Edits to a minibinder for a bacterial DUF4180 protein

The target was a bacterial DUF4180 domain-containing protein: MDRSIEIRGRRVLLCAEDGPLLASERDIGEFLGAAWAEEAGLVVIPVARLSDDFFRLSTRLAGEVAQKFVNYRLQLAIIGDISRWSAESKALRDFVHEANQGQALWFLNDMNALEQRLAGAAAKP

The starting design was a 65-residue minibinder: SFRDMSPEGQARLHQAVRQELGMLVRKLEEFESRGLDSLSPEERRDYAVSLQVFEALMPIQAQPQ

Here is the predicted structure of the unmutated complex.
């Protein structure tokens, strides 16, 4: 079950590994609405909740998800190993690199990496 | 007024606002995902009102308890 937790003073919606996939644009609203209902500013989605289409940039799903989160004032972190997609796609590797340079969407290996990232962000004015 | 409420009343108001914001976000995003051009006149009015309500509720959510 998805749950709200606090990490480094941030309220976070932690999505469970079991649950409905984010597989198309019509799935985005439930994640956004759940975050707002929990007053969570950051949503954590494990790779297990994402379809292959999310990682295929030609579907435009990852870009749409990122834009919707920005529009609804939410940050998004994807947690888990994405090597099975990134090993075969330079475009995906470039997208992940660019996303991790910003504040809207991060691809991180585990929750420890997320906690470290949030500690760095809290130190900046 | 909000500041005249008991702590329990303030907490219930904040929870109600959060629940409403969550429902509004789901509704607004559903309309947007279909394409605003495809909405009926009734749906377009519902979207506009829902957006106004969403924007009006955000400051209330931010009020301290």
């Amino acid at each position: 079950m998805d749950r709200s937790i606090e990490i480094r003073g941030r309220r976070v919606l932690l999505c469970a590994e079991d649950g409905p996939l984010l597989a198309s644009e019509r799935d985005i609203g439930e994640f956004l609405g759940a975050a707002w209902a929990e007053e969570a500013g950051l949503v954590v989605i494990p790779v297990a909740r994402l379809s292959d289409d999310f990682f295929r940039l030609s579907t435009r799903l990852a870009g749409e998800v990122a834009q919707k989160f920005v529009n609804y004032r939410l940050q998004l972190a994807i947690i888990g190993d994405i090597s099975r997609w990134s090993a075969e796609s330079k475009a995906l590797r470039d997208f992940v690199h660019e996303a991790n340079q910003g504040q809207a969407l991060w691809f991180l290996n585990d929750m420890n990496a997320l906690e470290q990232r949030l500690a760095g962000a809290a130190a900046k004015p | 007024s909000f500041r005249d409420m008991s702590p329990e009343g303030q907490a219930r108001l904040h929870q109600a606002v959060r629940q409403e914001l969550g429902m509004l976000v789901r509704k607004l995003e559903e309309f947007e995902s279909r394409g605003l051009d495809s909405l009926s006149p009734e749906e377009r009015r519902d979207y506009a009102v829902s957006l106004q309500v969403f924007e009006a509720l955000m400051p209330i959510q931010a009020q301290p308890q």

The site was largely helical. Target L32, W36 and Y72 offered nonpolar surface beside the small G29, G33 and A37, with charges supplied by E25, E30, E39 and K68. The binder made most of its contacts through its first helix, while its second reached target W36 and E39. All structures and outcomes here were predicted, and none was measured.

Each candidate was made from the baseline, the best design up to that point, and compared with it.

The first candidate, L28Y, ranked worse than the start. Leucine and tyrosine alike only grazed target Y72 from this first-helix position. Meanwhile, the hydrogen bond to Y72 passed from binder E32 to E29, and binder F54 lost contact with target W36. The larger ring may have unsettled the interface without adding packing of its own.

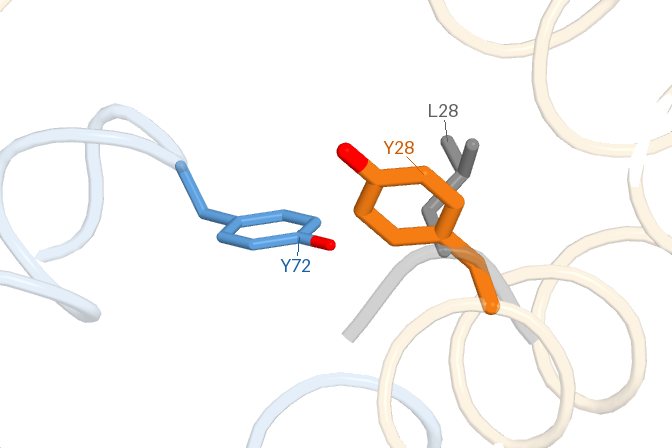
Binder L28Y beside target Y72, with the old side chain gray, the new one orange and the target in blue. Here and below, any dashes link polar atoms that lie close in one sampled model; the text follows the consensus of the predictions, so the two can differ.

R18I with E32F ranked far worse. On the first helix, binder R18 had rested against target A37 and E39 and hydrogen-bonded to the A37 backbone, while binder E32 had formed a salt bridge with target K68 and a hydrogen bond with Y72. Nonpolar side chains cannot supply those bonds, which may be why no reliable binding position emerged.

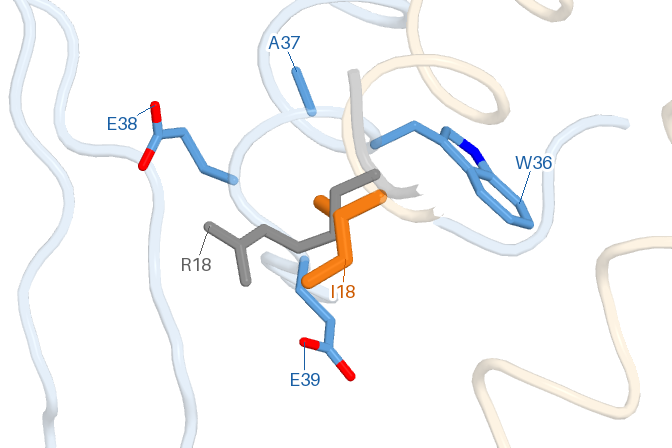
R18I overlaid on the baseline pose, with target W36, A37, E38 and E39.

V25E and F54W together also ranked far worse, and the binder could not be placed with confidence. Binder V25 had nestled among target L32, G33, W36 and Y72, and binder F54 had met W36 from the second helix. Burying a charge in such surroundings is usually costly, although the bulkier tryptophan could have contributed too.

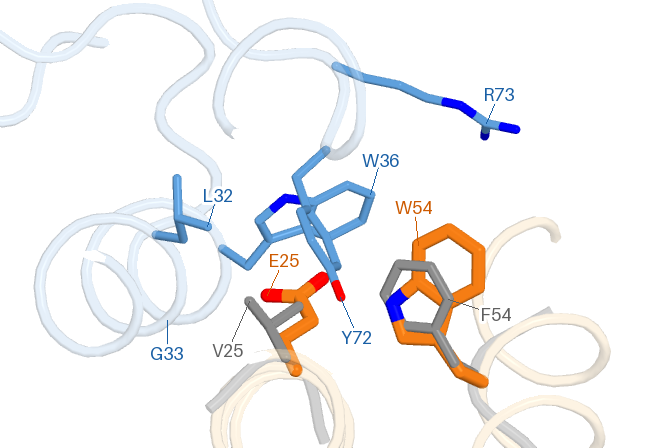
V25E and F54W overlaid on the baseline pose, with target L32, G33, W36, Y72 and R73.

The candidate carrying R26A and F54E ranked far worse, with no dependable pose. Binder R26, on the first helix, had lain against target E30 and G33 and formed a salt bridge with E30. Alanine removed that charge, while glutamate put an acid where a ring had met target W36. Either change could have been damaging.

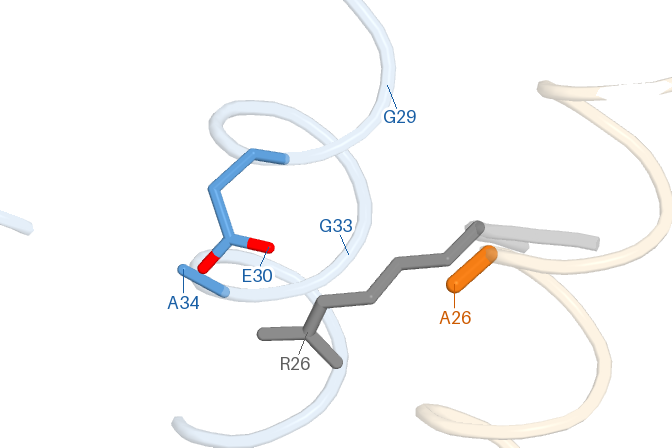
R26A overlaid on the baseline pose, with target G29, E30, G33 and A34.

On its own, R26H ranked worse. Histidine still touched target E30 and exchanged the G33 contact for one with G29, but the salt bridge was gone. Being shorter than arginine and mostly uncharged, it was probably a poorer partner for the glutamate.

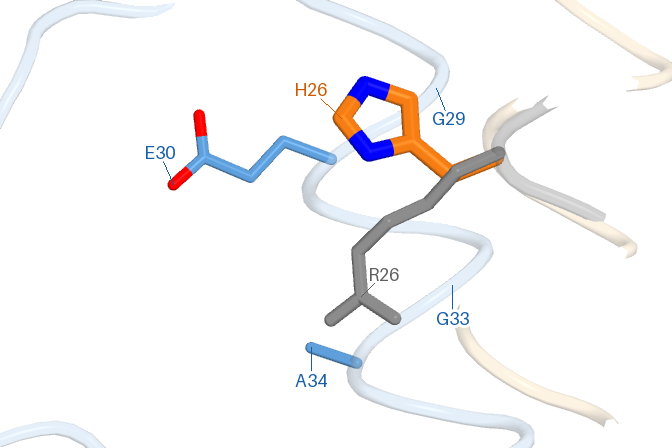
R26H beside target G29, E30, G33 and A34.

Pairing R18M with F54D gave a candidate that ranked far worse and had no trustworthy placement. Methionine removed a positive charge that had sat near target R11, but it could not keep arginine's hydrogen bond to the target backbone. Aspartate took away the ring that had met target W36. Any relief from repulsion was apparently outweighed.

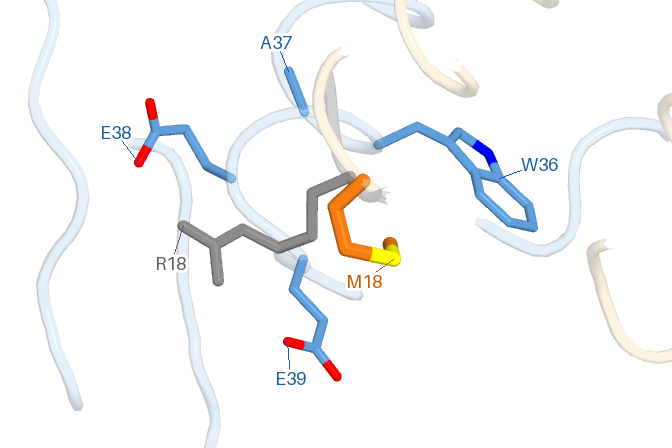
R18M overlaid on the baseline pose, with target W36, A37, E38 and E39.

G22F combined with V25W ranked far worse. Binder G22, on the first helix, had lightly brushed target G33, W36 and A37, and binder V25, a turn along, was already in contact with the target. The pose became uncertain, plausibly because two large rings left the helices too little room to approach each other.

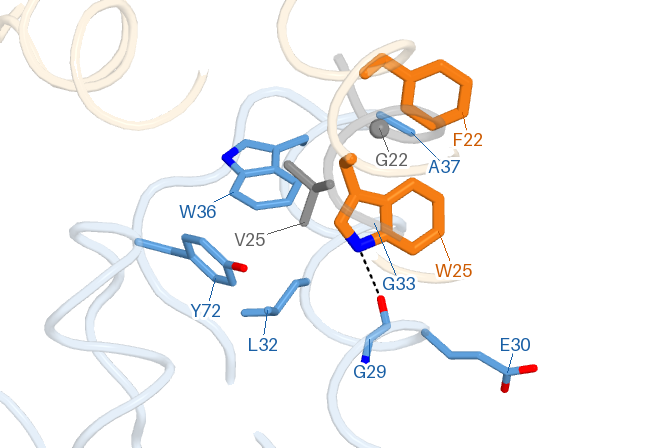
G22F and V25W with target G29, E30, L32, G33, W36, A37 and Y72.

V25E appeared again, now with F54M, and ranked far worse. Methionine kept binder position 54 nonpolar, yet the complex again could not be modelled reliably. Suspicion fell on the shared glutamate, which replaced a valine lying against target L32 and W36, though that edit was never tried alone.

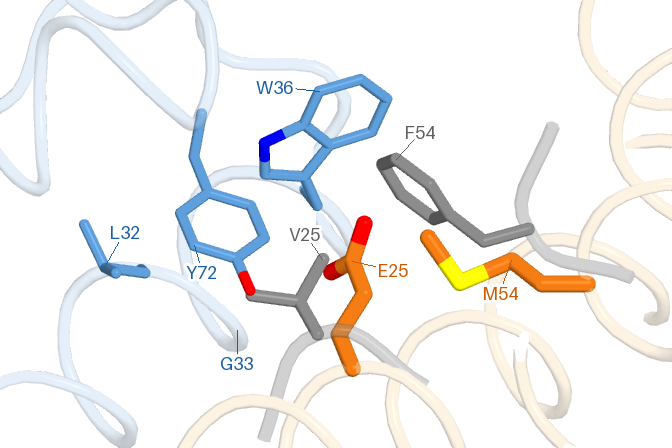
V25E and F54M overlaid on the baseline pose, with target L32, G33, W36 and Y72.

The single edit R26Y ranked worse. Like histidine, tyrosine lay against target G29 and E30, giving up the G33 contact and the salt bridge to E30. Two different rings with the same result suggested that touching this patch was no substitute for arginine's reach and charge.

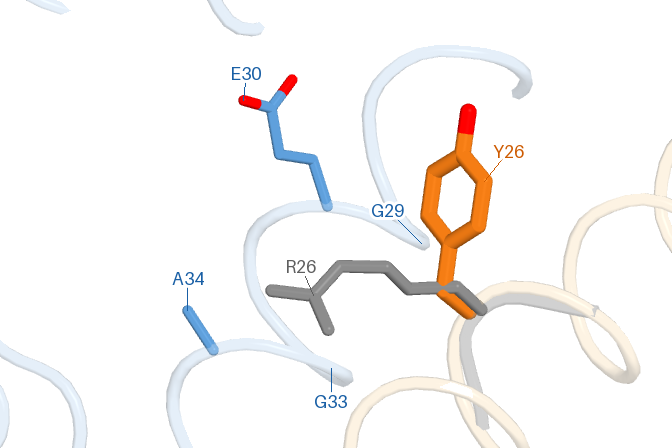
R26Y beside target G29, E30, G33 and A34.

E29N ranked far better and became the baseline. On the binder's first helix, glutamate had touched target G29, L32 and K68 and formed a salt bridge with K68. Asparagine kept the G29 contact and hydrogen-bonded to both K68 and the backbone of target R26. Binder L28 also settled against target Y72, and binder S33 against target E25 and R26. A shorter, neutral side chain may have let this stretch seat more closely, and the lost salt bridge was perhaps dispensable because binder E32 already paired with K68.

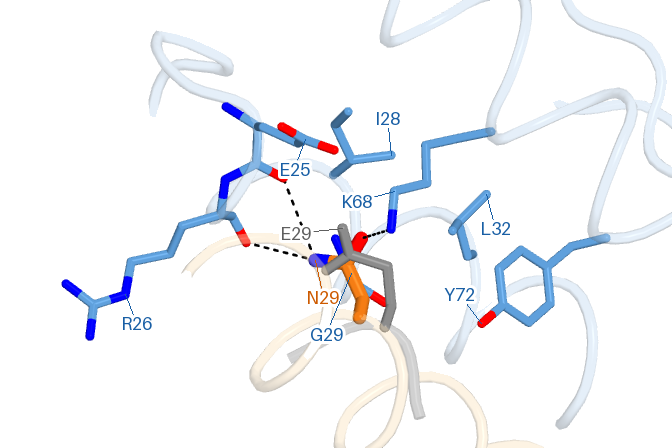
E29N among target E25, R26, I28, G29, L32, K68 and Y72.

Adding L21M and S33E to this baseline produced a candidate that ranked worse. Methionine met target W36 from the first helix, as leucine had. Glutamate gave up serine's packing and gained a salt bridge to target K68, but sat near the like charge of target E25. Binder R26 and L28 also lost their packing against target E30 and Y72, respectively. Repulsion and looser seating may have cost more than the new bridge returned.

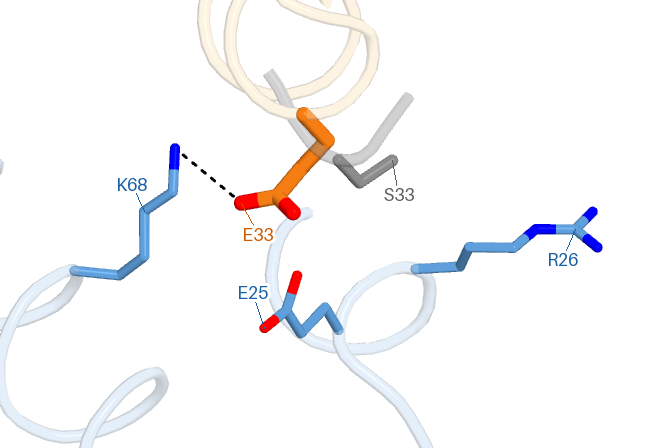
S33E with target E25, R26 and K68.

With G22Y and F54Y, the design ranked far worse and its placement was unresolved. Binder F54, by now touching both target W36 and Y72, gained only a hydroxyl, whereas binder G22 gained an entire aromatic side chain facing target G33 and A37. Crowding at position 22 seemed the likelier cause, but the pair could not establish it.

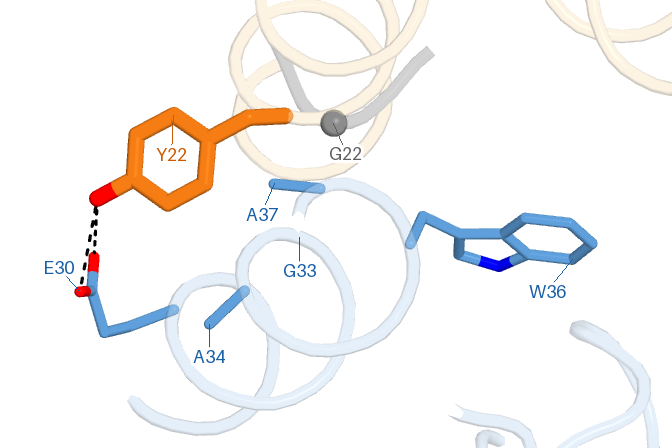
G22Y with target E30, G33, A34, W36 and A37.

N29Y together with E32T ranked far worse. Tyrosine spread across target E25, I28, G29, L32, K68 and Y72 and hydrogen-bonded to the E25 backbone. Threonine, however, only skimmed Y72, losing glutamate's bonds to it and to K68, and binder L28 and S33 lost their packing. Broad contact at one position evidently did not make up for losses around it.

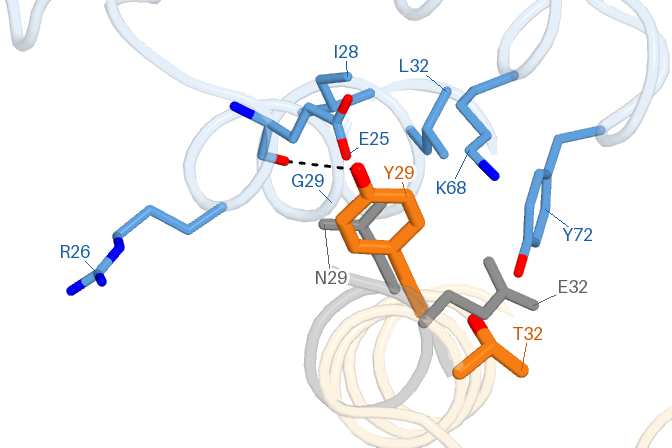
N29Y and E32T among target E25, R26, I28, G29, L32, K68 and Y72.

The candidate with N29M and Q61K ranked better, and both edits were carried forward. Methionine traded asparagine's hydrogen bonds for packing against target I28, G29, L32, K68 and Y72, and binder E32 added packing against Y72. On the second helix, glutamine had touched target W36 and E39 and hydrogen-bonded to the W36 backbone, whereas lysine hardly reached E39. The contacts pointed to flexible, nonpolar methionine as the source of the gain, although no candidate isolated it.

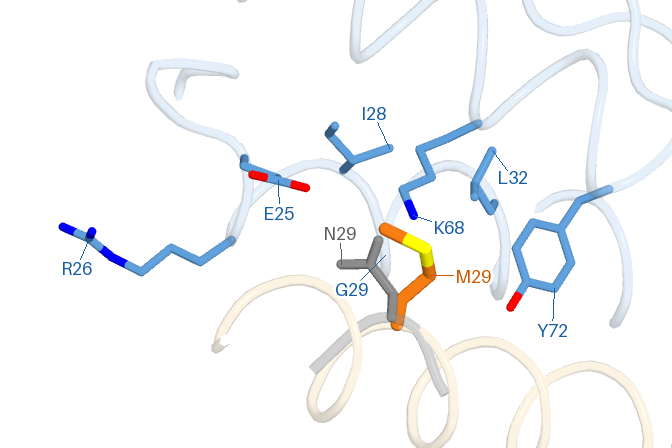
N29M among target E25, R26, I28, G29, L32, K68 and Y72.

K61R with P64M ranked better, making this candidate the baseline. Arginine lay against target W36 and E39 and formed the salt bridge to E39 that lysine had not. Binder M58 gained contact with target R73, while binder R18 lost its hydrogen bond to target A37. Neither proline nor methionine at binder position 64 touched the target steadily. Arginine offered the more visible explanation, but removing a proline might also have steadied the end of the second helix.

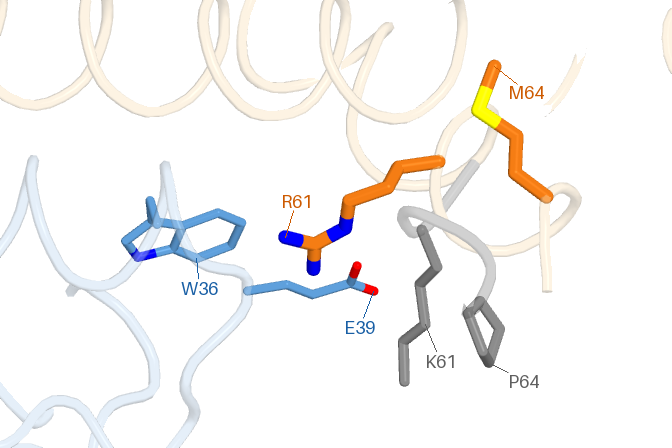
K61R and P64M with target W36 and E39.

V25M, made alone, ranked far worse. Valine's fit among target L32, G33, W36 and Y72 gave way to a complex with no reliable pose. Since methionine is also nonpolar, the result suggested that shape mattered here as well as hydrophobicity.

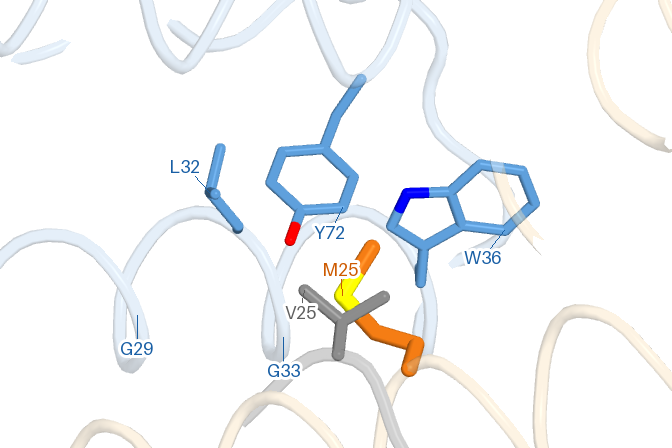
V25M with target G29, L32, G33, W36 and Y72.

V25F and L28F in combination ranked worse. Binder F25 kept valine's partners, but the pose shifted and binder F28 made only glancing contact with target Y72. The hydrogen bond from binder H14 moved from target E39 to E38, and binder R18 left target A37 and E39 for A34 and a salt bridge with D2. The binder seemingly moved to accommodate the rings. The contacts did not explain why this pair fared less badly than methionine alone.

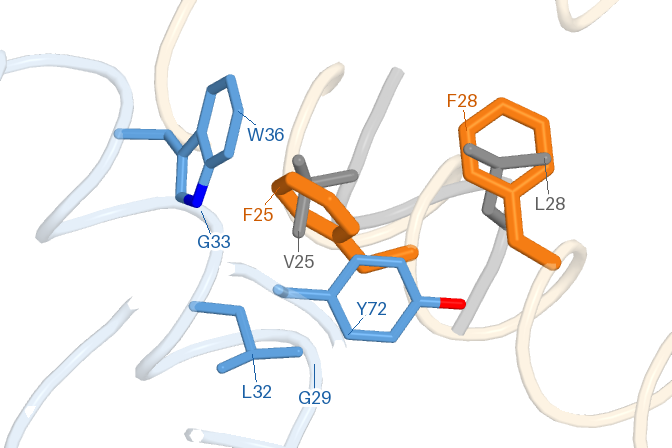
V25F and L28F with target G29, L32, G33, W36 and Y72.

R26H joined with L28Y ranked far worse, leaving the binding position in doubt. In the baseline, binder R26 had paired with target E30 and binder L28 had rested on target Y72. Each edit had lowered the starting design's rank separately, so their costs may have compounded, though the baseline had changed since then.

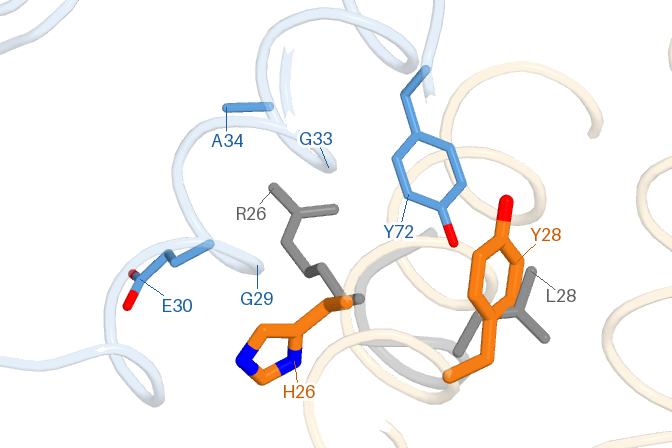
R26H and L28Y with target G29, E30, G33, A34 and Y72.

The best design overall carried E29M, Q61R and P64M relative to the start. It ranked far better than the start and had a confidently predicted interface.

Its sequence was: SFRDMSPEGQARLHQAVRQELGMLVRKLMEFESRGLDSLSPEERRDYAVSLQVFEALMPIRAQMQ

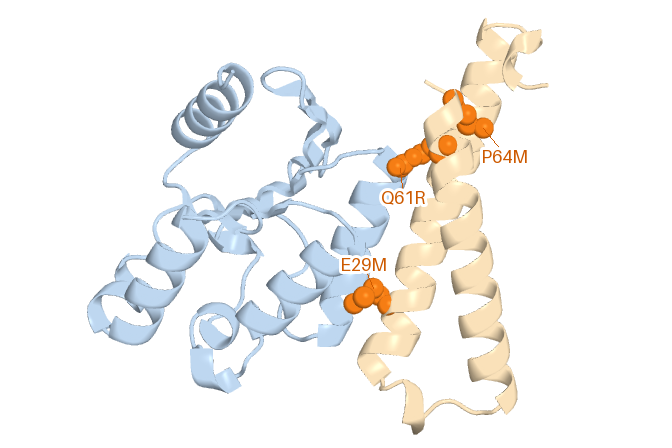
The final complex, with the target pale blue, the binder pale orange and the side chains changed by E29M, Q61R and P64M as orange spheres.

Taken together, the predictions favored a closely fitted nonpolar center. Compact valine at binder position 25 sat among target L32, G33, W36 and Y72, with glycine a turn away at position 22. Binder L21, F54 and M58 gathered around target W36, and binder L28 and F54 met Y72. At binder position 29, neutral asparagine was preferred to glutamate, and the highest-ranked designs had methionine reaching toward target I28 and L32.

Around that center, they favored complementary charges: arginine at binder position 26 for target E30, glutamate at 32 for target K68, and arginine at 61 for target E39. The best design also kept a small, neutral S33 beside target E25, and its H14 and R18 met target E39.

The predictions disfavored methionine at binder position 25, histidine or tyrosine at 26 and tyrosine at 28, each tested alone. On the weaker evidence of paired edits, they also argued against rings at 22, an acid or a ring at 25, tyrosine at 29, an acid at 33, and replacing binder R18, E32 or F54. Added bulk or a new salt bridge tended to rank worse when neighboring contacts were lost along with it.